# Side-chain swaps in an antibody Fv against a RelE/ParE toxin

The target, a bacterial RelE/ParE family toxin from a type II toxin-antitoxin system: MRVVRYHPEAREEFLRQVAWYAGFSTRLAERYDRAVRKAEVQAAEAPEQWPPYSFRTRRIIDRTFKFSLVYFHNENEIYVVALAPMQRKPAYWKARLSDG

The starting antibody Fv: VH: EVQLQESGPSLVKPSQTLSLTCSVTGDSKSNGLLSWIRKFPGNKLEYMGYIIFETMTNYHPSLKSRISITRDTSKNQYYLQLNSVTTEDTATYYCARGNLEYWGQGTSVTVSS VL: DIVLTQSPATLSVTPGDSVSLSCRASQSIEDFLHWYQQKSHESPRLLIKYATTSMSGIPSRFSGSGSGTDFTLSINSVETEDFGMYFCQQEDTNADTFGGGTKLEIK

Here is the predicted structure of the unmutated complex.
């Protein structure tokens, strides 16, 4: 079973988005959290099932909350590099691939 | 600009482990993905695998039982280890950065008795 | 694994000629196809990423086209520095492959 890990900036994206939805209602924030968790499980169970994306990543699109789970994978883990809002410039997370 | 340099032995005996080093210098703005690629006699290229985020590795399925790619966290150096080599592992080995955008000069390795 | 078949294996031309190099994938790879040049005793050089996007510093005479299974690298008015090997490569998170290459040589 693959472990799911987050890039620090992707974790920050998750937390900011949860807080933003909670400003409208706790129920909406819980639905967002479940949508992200569902995408994590989908990636962890069958990472090669989902479309290739740029820079050797793959993505799972959630059309309800309009985000993409952008990730790298191997046999042991899923590494989430972005919870990309569909409104953002494609590959805005590219800087996260830098060492520095 | 990013520069890469491979180093290691040029001759390895069958059944031994091939160990190579990639030293990376220069601009850190490039994609941090570090790949190993080899070119066989006859100009056939093979992608071997990559490392990113210090520990996130991905290996070509044909090699994953004998390959290891690691990074020295205190240096900008990366290592390839290929176990149980045979003469079929004779090749020029390259490291590459930024999703194969920047390549080292390559190091020639012969596996022979 | 996805097989990339490059043709022709060798292309003999005179400087000034325009040429097209073919790469065919055994199944659709959308636009996840890259082109490399490798001259004698040099390392590969990325020319075109994602089928059509030229890398910075690549002469405008190089262009890429295609998607799905059929891809083309075009060189308009070949120059003497263009002779060498050309490889296509498909990007996959687990099983990248390279084509067998096309040798561009002087006639």
């Amino acid at each position: 079973m693959r472990v799911v890990r987050y890039h620090p900036e992707a974790r920050e994206e998750f937390l900011r988005q949860v807080a933003w939805y909670a400003g409208f209602s706790t129920r909406l924030a819980e639905r967002y959290d479940r949508a992200v968790r569902k995408a994590e499980v989908q990636a962890a169970e069958a990472p090669e099932q989902w479309p290739p994306y740029s820079f050797r990543t793959r993505r799972i699109i959630d059309r309800t909350f309009k985000f993409s789970l952008v990730y790298f994978h191997n046999e042991n883990e899923i590494y989430v590099v972005a919870l990309a809002p569909m409104q953002r410039k494609p590959a805005y997370w590219k800087a996260r691939l830098s060492d520095g | 600009e990013v520069q890469l340099q491979e180093s290691g032995p040029s001759l390895v005996k069958p059944s031994q482990t091939l160990s190579l080093t990639c030293s990376v210098t220069g601009d850190s703005k490039s994609n941090g993905l570090l790949s190993w690629i080899r070119k066989f006699p006859g100009n056939k290229l093979e992608y071997m695998g990559y490392i990113i985020f210090e520990t996130m590795t991905n290996y070509h399925p044909s090699l994953k039982s004998r390959i290891s790619i690691t990074r020295d966290t205190s240096k900008n150096q990366y290592y390839l280890q290929l176990n149980s080599v045979t003469t079929e592992d004779t090749a020029t080995y390259y490291c590459a950065r930024g999703n194969l955008e920047y390549w080292g000069q390559g190091t020639s390795v012969t596996v022979s008795s | 694994d996805i097989v990339l078949t490059q043709s022709p294996a060798t292309l003999s031309v005179t400087p000034g000629d325009s040429v097209s190099l073919s790469c065919r994938a055994s199944q659709s790879i959308e636009d996840f196809l890259h082109w490399y040049q490798q001259k004698s005793h040099e390392s590969p050089r990325l020319l075109i990423k994602y089928a059509t996007t030229s890398m910075s510093g690549i002469p405008s005479r190089f262009s890429g086209s295609g998607s799905g299974t059929d891809f083309t690298l075009s060189i308009n008015s070949v120059e003497t520095e263009d002779f060498g090997m050309y490889f296509c490569q498909q990007e996959d998170t687990n099983a990248d492959t390279f084509g067998g290459g096309t040798k561009l040589e002087i006639k």

Numbering runs sequentially along each chain; binder residues are marked VH or VL, and unmarked residues belong to the target. All structures and changes in binding were computed, and none was checked by experiment.

The site spanned strands, loops and a helix. VH CDR-H2 covered F72, H73, N74 and Y79, while CDR-H1 lay against helical L97. VL CDR-L3 met the basic residues R56 and R58, and VH R71, Y78 and R97 made polar contacts with D99. Each mutant was built on and compared with the template, the best design so far.

## VH G32R+T55N

VH G32R+T55N was predicted to bind worse. VH G32 had formed a backbone-to-backbone hydrogen bond with L97; arginine instead lay against L97 and S98 and bonded to the S98 backbone. VH position 55 lost its faint contact with R5 and E77. All three links to D99 disappeared, suggesting that the bulky arginine displaced the target's tail.

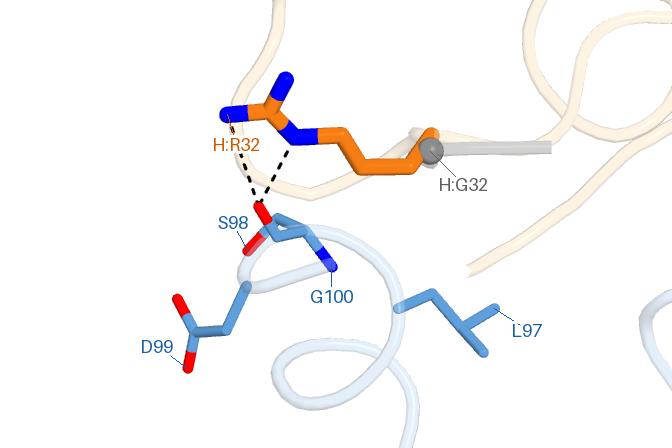
VH G32R near L97, S98 and D99, with the old side chain gray, the new one orange and target residues blue. Throughout, dashed lines are the polar contacts of just the one model drawn; some don't hold up in repeat predictions, and the text doesn't count them.

## VH I52W+T55E

Predicted binding was far weaker for VH I52W+T55E, and the complex could not be modelled reliably. VH I52 had rested on F72 and L97, where tryptophan may have been too large. Glutamate at VH position 55 might also have been repelled by E77.

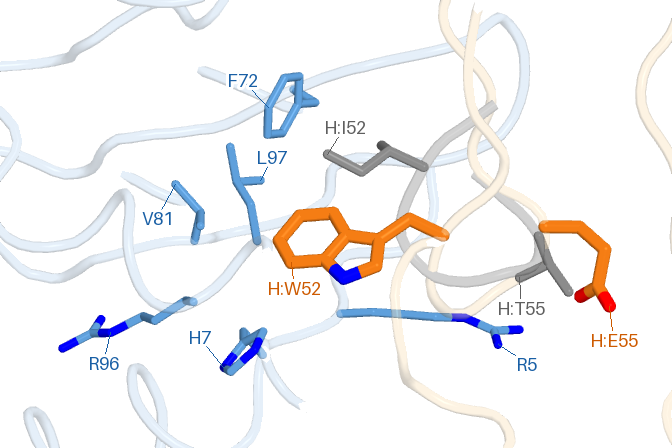
VH I52W+T55E with R5, H7, F72 and L97.

## VH T55P + VL F32I

The calculation strongly disfavored VH T55P + VL F32I and gave no trustworthy structure. Proline restricts the backbone and could have distorted CDR-H2, while isoleucine removed the flat ring that had covered P52 and Y53.

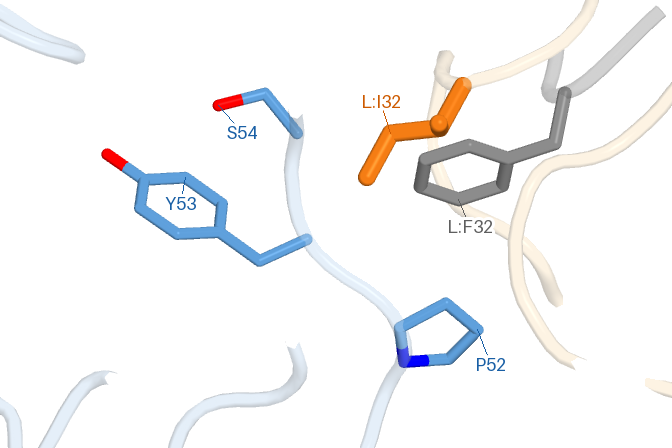
VL F32I with P52, Y53 and S54.

## VH N31R+L33I

Computed binding went down with VH N31R+L33I. VH N31 had packed against L97, whereas arginine only grazed it and a few other residues. The isoleucine gained contact with F55, but hydrogen bonds to S98 and D99 were lost, along with the VH R71 salt bridge. The altered loop apparently held the tail less well.

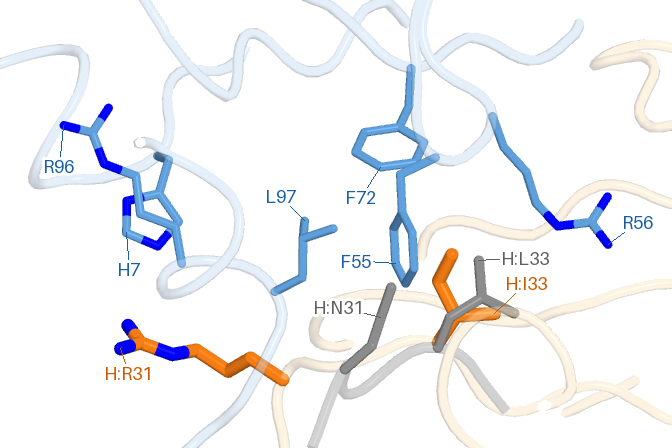
VH N31R+L33I near F55, R96 and L97, with the old binder laid onto the new pose.

## VH T55Q+N99E

VH T55Q+N99E was predicted to impair binding greatly. The glutamine found no stable partner. VH N99 had hydrogen-bonded to R56; glutamate turned to F55 and formed a salt bridge with K94. Giving up that R56 contact may have mattered, but the contacts did not explain so large a drop.

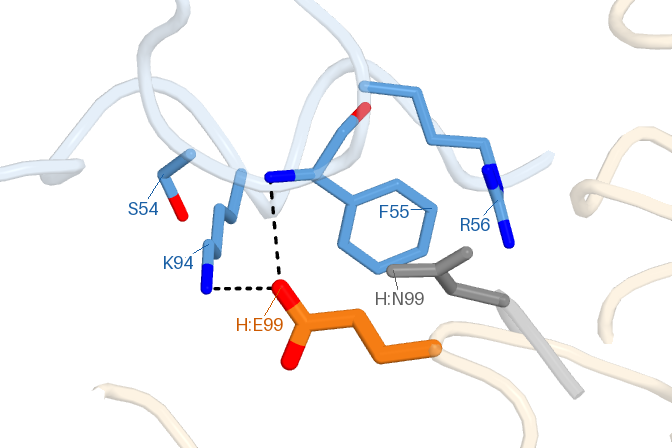
VH N99E with S54, F55, R56 and K94.

## VH G32E+N99H + VL D96E

VH G32E+N99H + VL D96E was predicted to bind much worse, with no dependable placement on the target. The swaps touched the backbone bond to L97 and two partners of R56, VH N99 and VL D96. Glutamate preserves aspartate's charge, but its extra length can misalign a salt bridge.

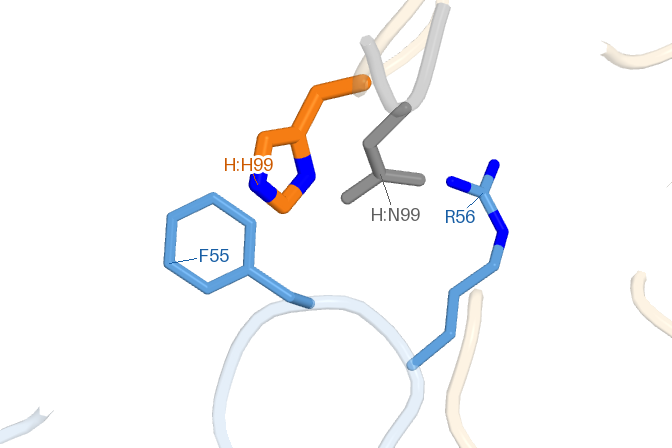
VH N99H with F55 and R56.

## VH N31E+M56F + VL I29V

VH N31E+M56F + VL I29V was predicted to bind better and became the template. VH E31 kept the L97 contact and added F55. VH F56 covered the same patch as methionine (F72, H73, N74, E77 and Y79), where a rigid ring plausibly fitted the aromatic neighbours better. VL position 29 stayed off the target. The gain came despite a lost bond to S98 and could not be assigned to one swap.

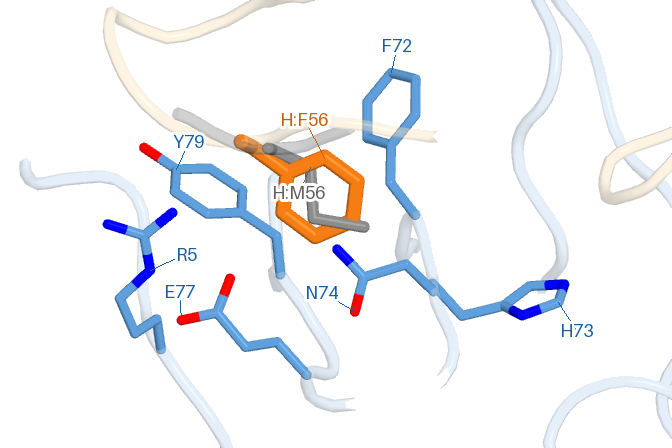
VH M56F with F72, H73, N74, E77 and Y79.

## VH E54L+F56R + VL E91Y

Computed binding fell sharply for VH E54L+F56R + VL E91Y, leaving the pose uncertain. VH E54 had been peripheral. Arginine, however, replaced the ring on the F72/Y79 patch with a charge, and tyrosine removed an acid beside R56. Either could have been costly.

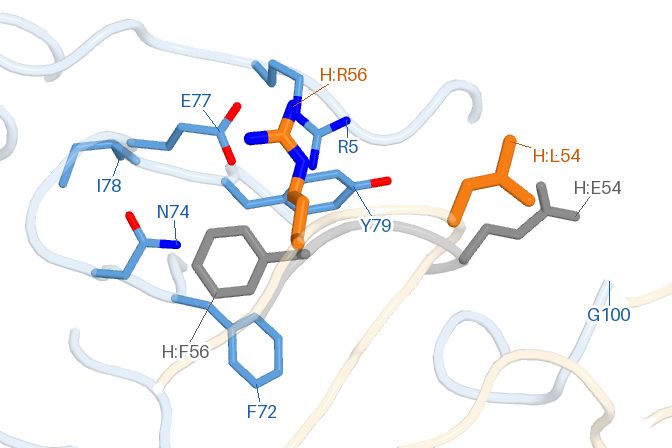
VH E54L+F56R near F72, E77, Y79 and G100, with the mutant laid onto the template's pose.

## VH N58L+N99R+L100F

VH N58L+N99R+L100F was heavily disfavored by the calculation. Leucine touched N74 but could not reproduce the hydrogen bond from VH N58 to the H73 backbone. VH R99 kept the F55 contact, lost the bond to R56 and brought positive charge near K94, a likely repulsion. VH position 100 still only brushed R56.

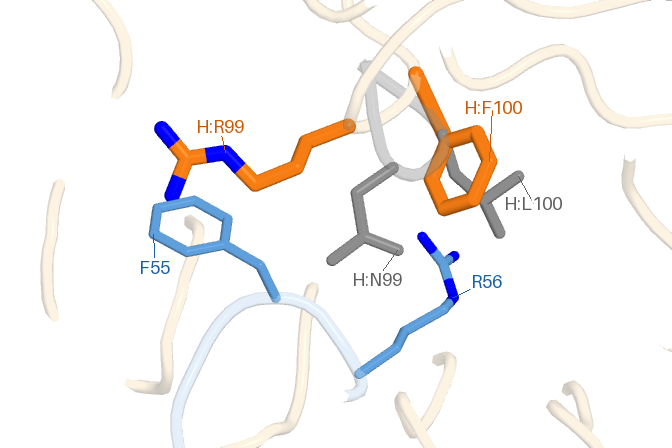
VH N99R+L100F with F55 and R56.

## VH F56Y + VL N94R

VH F56Y + VL N94R had much weaker predicted binding and no reliable model. Tyrosine added a hydroxyl to a ring already surrounded by target residues. VL N94 had hydrogen-bonded to E48 in this template; arginine could pair with that acid, but might also have been repelled by R56.

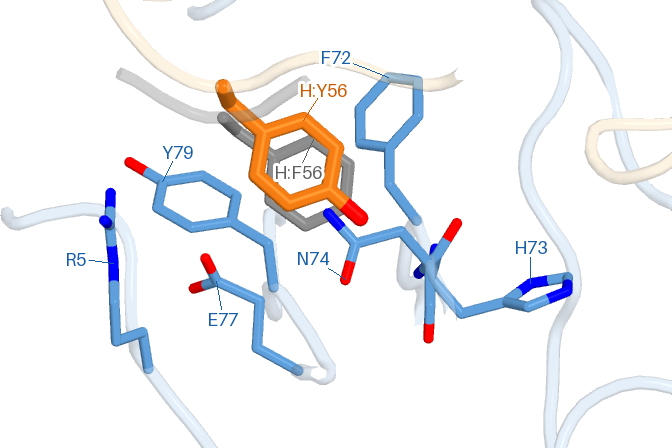
VH F56Y with F72, H73, N74, E77 and Y79.

## VH G32A+Y50F + VL F32I

VH G32A+Y50F + VL F32I was predicted to bind far worse. VH F50 kept the R56 contact and added F72, and VL I32 still reached P52. VH A32 touched L97 but lost glycine's backbone bond, while VH E31 left L97. Like the earlier arginine, even a methyl group may have disturbed this close backbone approach, although no mutant tested it alone.

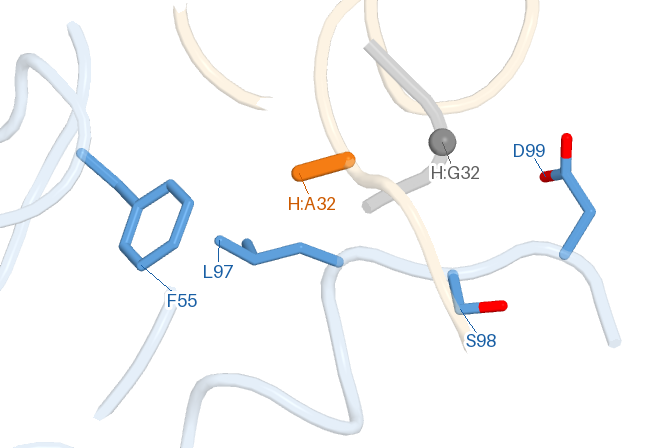
VH G32A with F55, L97, S98 and D99.

## VH L33F + VL N94V

VH L33F + VL N94V was predicted to improve binding and was carried forward. Leucine had contacted F55; phenylalanine reached F55, R56 and F72, probably filling the space between them more fully. VH E31 also gained a salt bridge with K94. Valine gave up the hydrogen bond to E48, so the pair advanced without that bond.

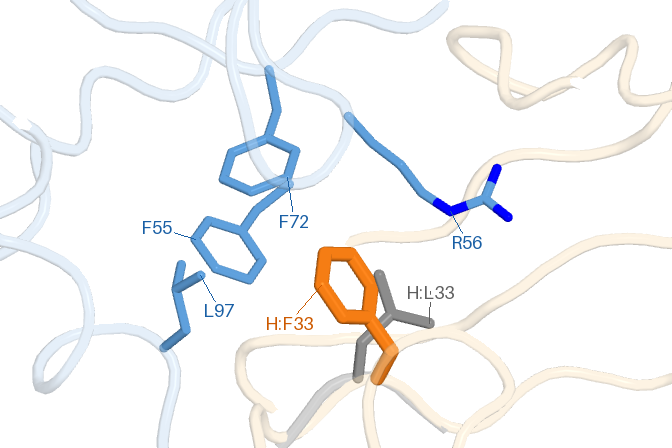
VH L33F with F55, R56, F72 and L97.

## VH Y50P+T55R + VL D92N

Computed binding dropped steeply with VH Y50P+T55R + VL D92N, and no convincing pose emerged. Proline removed the ring lying against R56, arginine put a positive charge near R5, and asparagine took an acid away from the R56/R58 region. Any of these could have contributed.

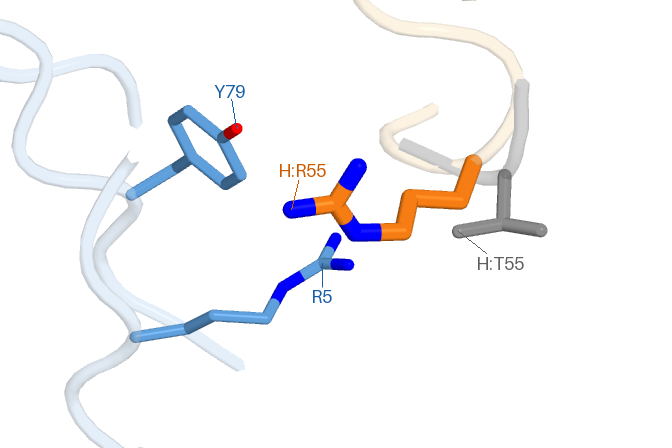
VH T55R with R5 and Y79, the mutant laid onto the template's pose.

## VH R97K+N99I

VH R97K+N99I left predicted binding about the same, so the template was kept. Lysine preserved the salt bridge with D99. Isoleucine traded the R56 hydrogen bond for packing on F55, while VH Y47 picked up a bond to R56. The bond from VH N99 thus seemed dispensable, and its loss alone was unlikely to explain the earlier drops.

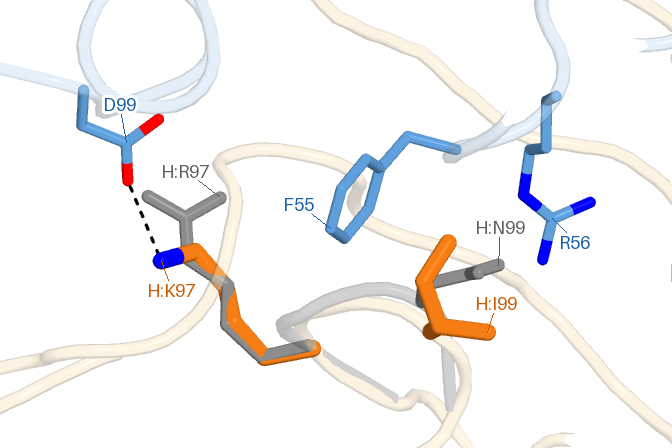
VH R97K+N99I with F55, R56 and D99.

## VL T93S+A95G

The calculation favored VL T93S+A95G, which became the template. VL T93 had touched H73 and bonded to R56 through its backbone. The smaller serine packed against and hydrogen-bonded to both R58 and H73. VL G95 made no lasting contact, but its flexibility may have helped the loop settle.

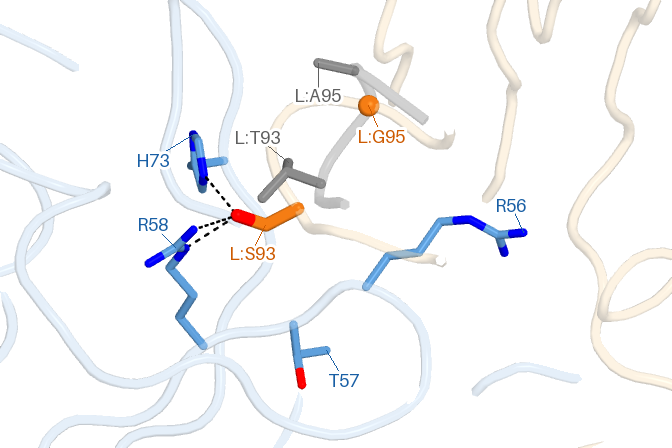
VL T93S+A95G with R56, T57, R58 and H73.

## The final design

The best design combined VH N31E+L33F+M56F with VL I29V+T93S+N94V+A95G. It was predicted to bind far better than the start, and its interface was modelled with confidence.

Its sequence: VH: EVQLQESGPSLVKPSQTLSLTCSVTGDSKSEGFLSWIRKFPGNKLEYMGYIIFETFTNYHPSLKSRISITRDTSKNQYYLQLNSVTTEDTATYYCARGNLEYWGQGTSVTVSS VL: DIVLTQSPATLSVTPGDSVSLSCRASQSVEDFLHWYQQKSHESPRLLIKYATTSMSGIPSRFSGSGSGTDFTLSINSVETEDFGMYFCQQEDSVGDTFGGGTKLEIK

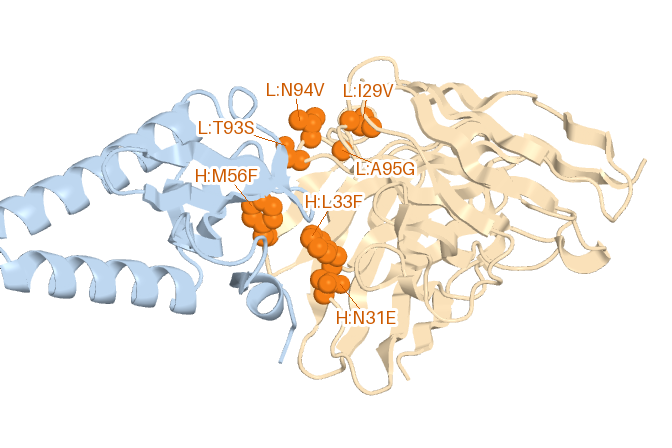
The final complex, with the target pale blue, the binder pale orange and side chains that differ from the start as orange spheres.

## What this target wants from a binder

Because swaps always came in groups, preferences at single positions remained inferences. The predictions favored a nonpolar core over F55, F72, Y79 and L97, supplied by phenylalanines at VH 33, 53 and 56 and isoleucine at VH 52. The best design also kept rings at VH 50 against R56 and at VL 32 against P52 and Y53.

Around that core, they favored complementary charge: acids at VH 31 for K94, VL 92 for R58 and VL 96 for R56, and bases at VH 71 and 97 for D99. Small or polar residues completed the fit, with VH G32 bonding to the L97 backbone, VH N58 to the H73 backbone, and VL S93 to R58 and H73.

The predictions argued against adding a side chain at VH 32, enlarging VH 52, putting arginine or tyrosine at VH 56, or shrinking VL F32 to isoleucine. Every mutant that replaced VH T55 was also disfavored, though the contacts gave no common reason. VH 99 tolerated isoleucine, whereas mutants with glutamate, histidine or arginine there fared much worse. Above all, the calculations favored filling the aromatic patch while keeping new positive charge away from R5, R56 and K94.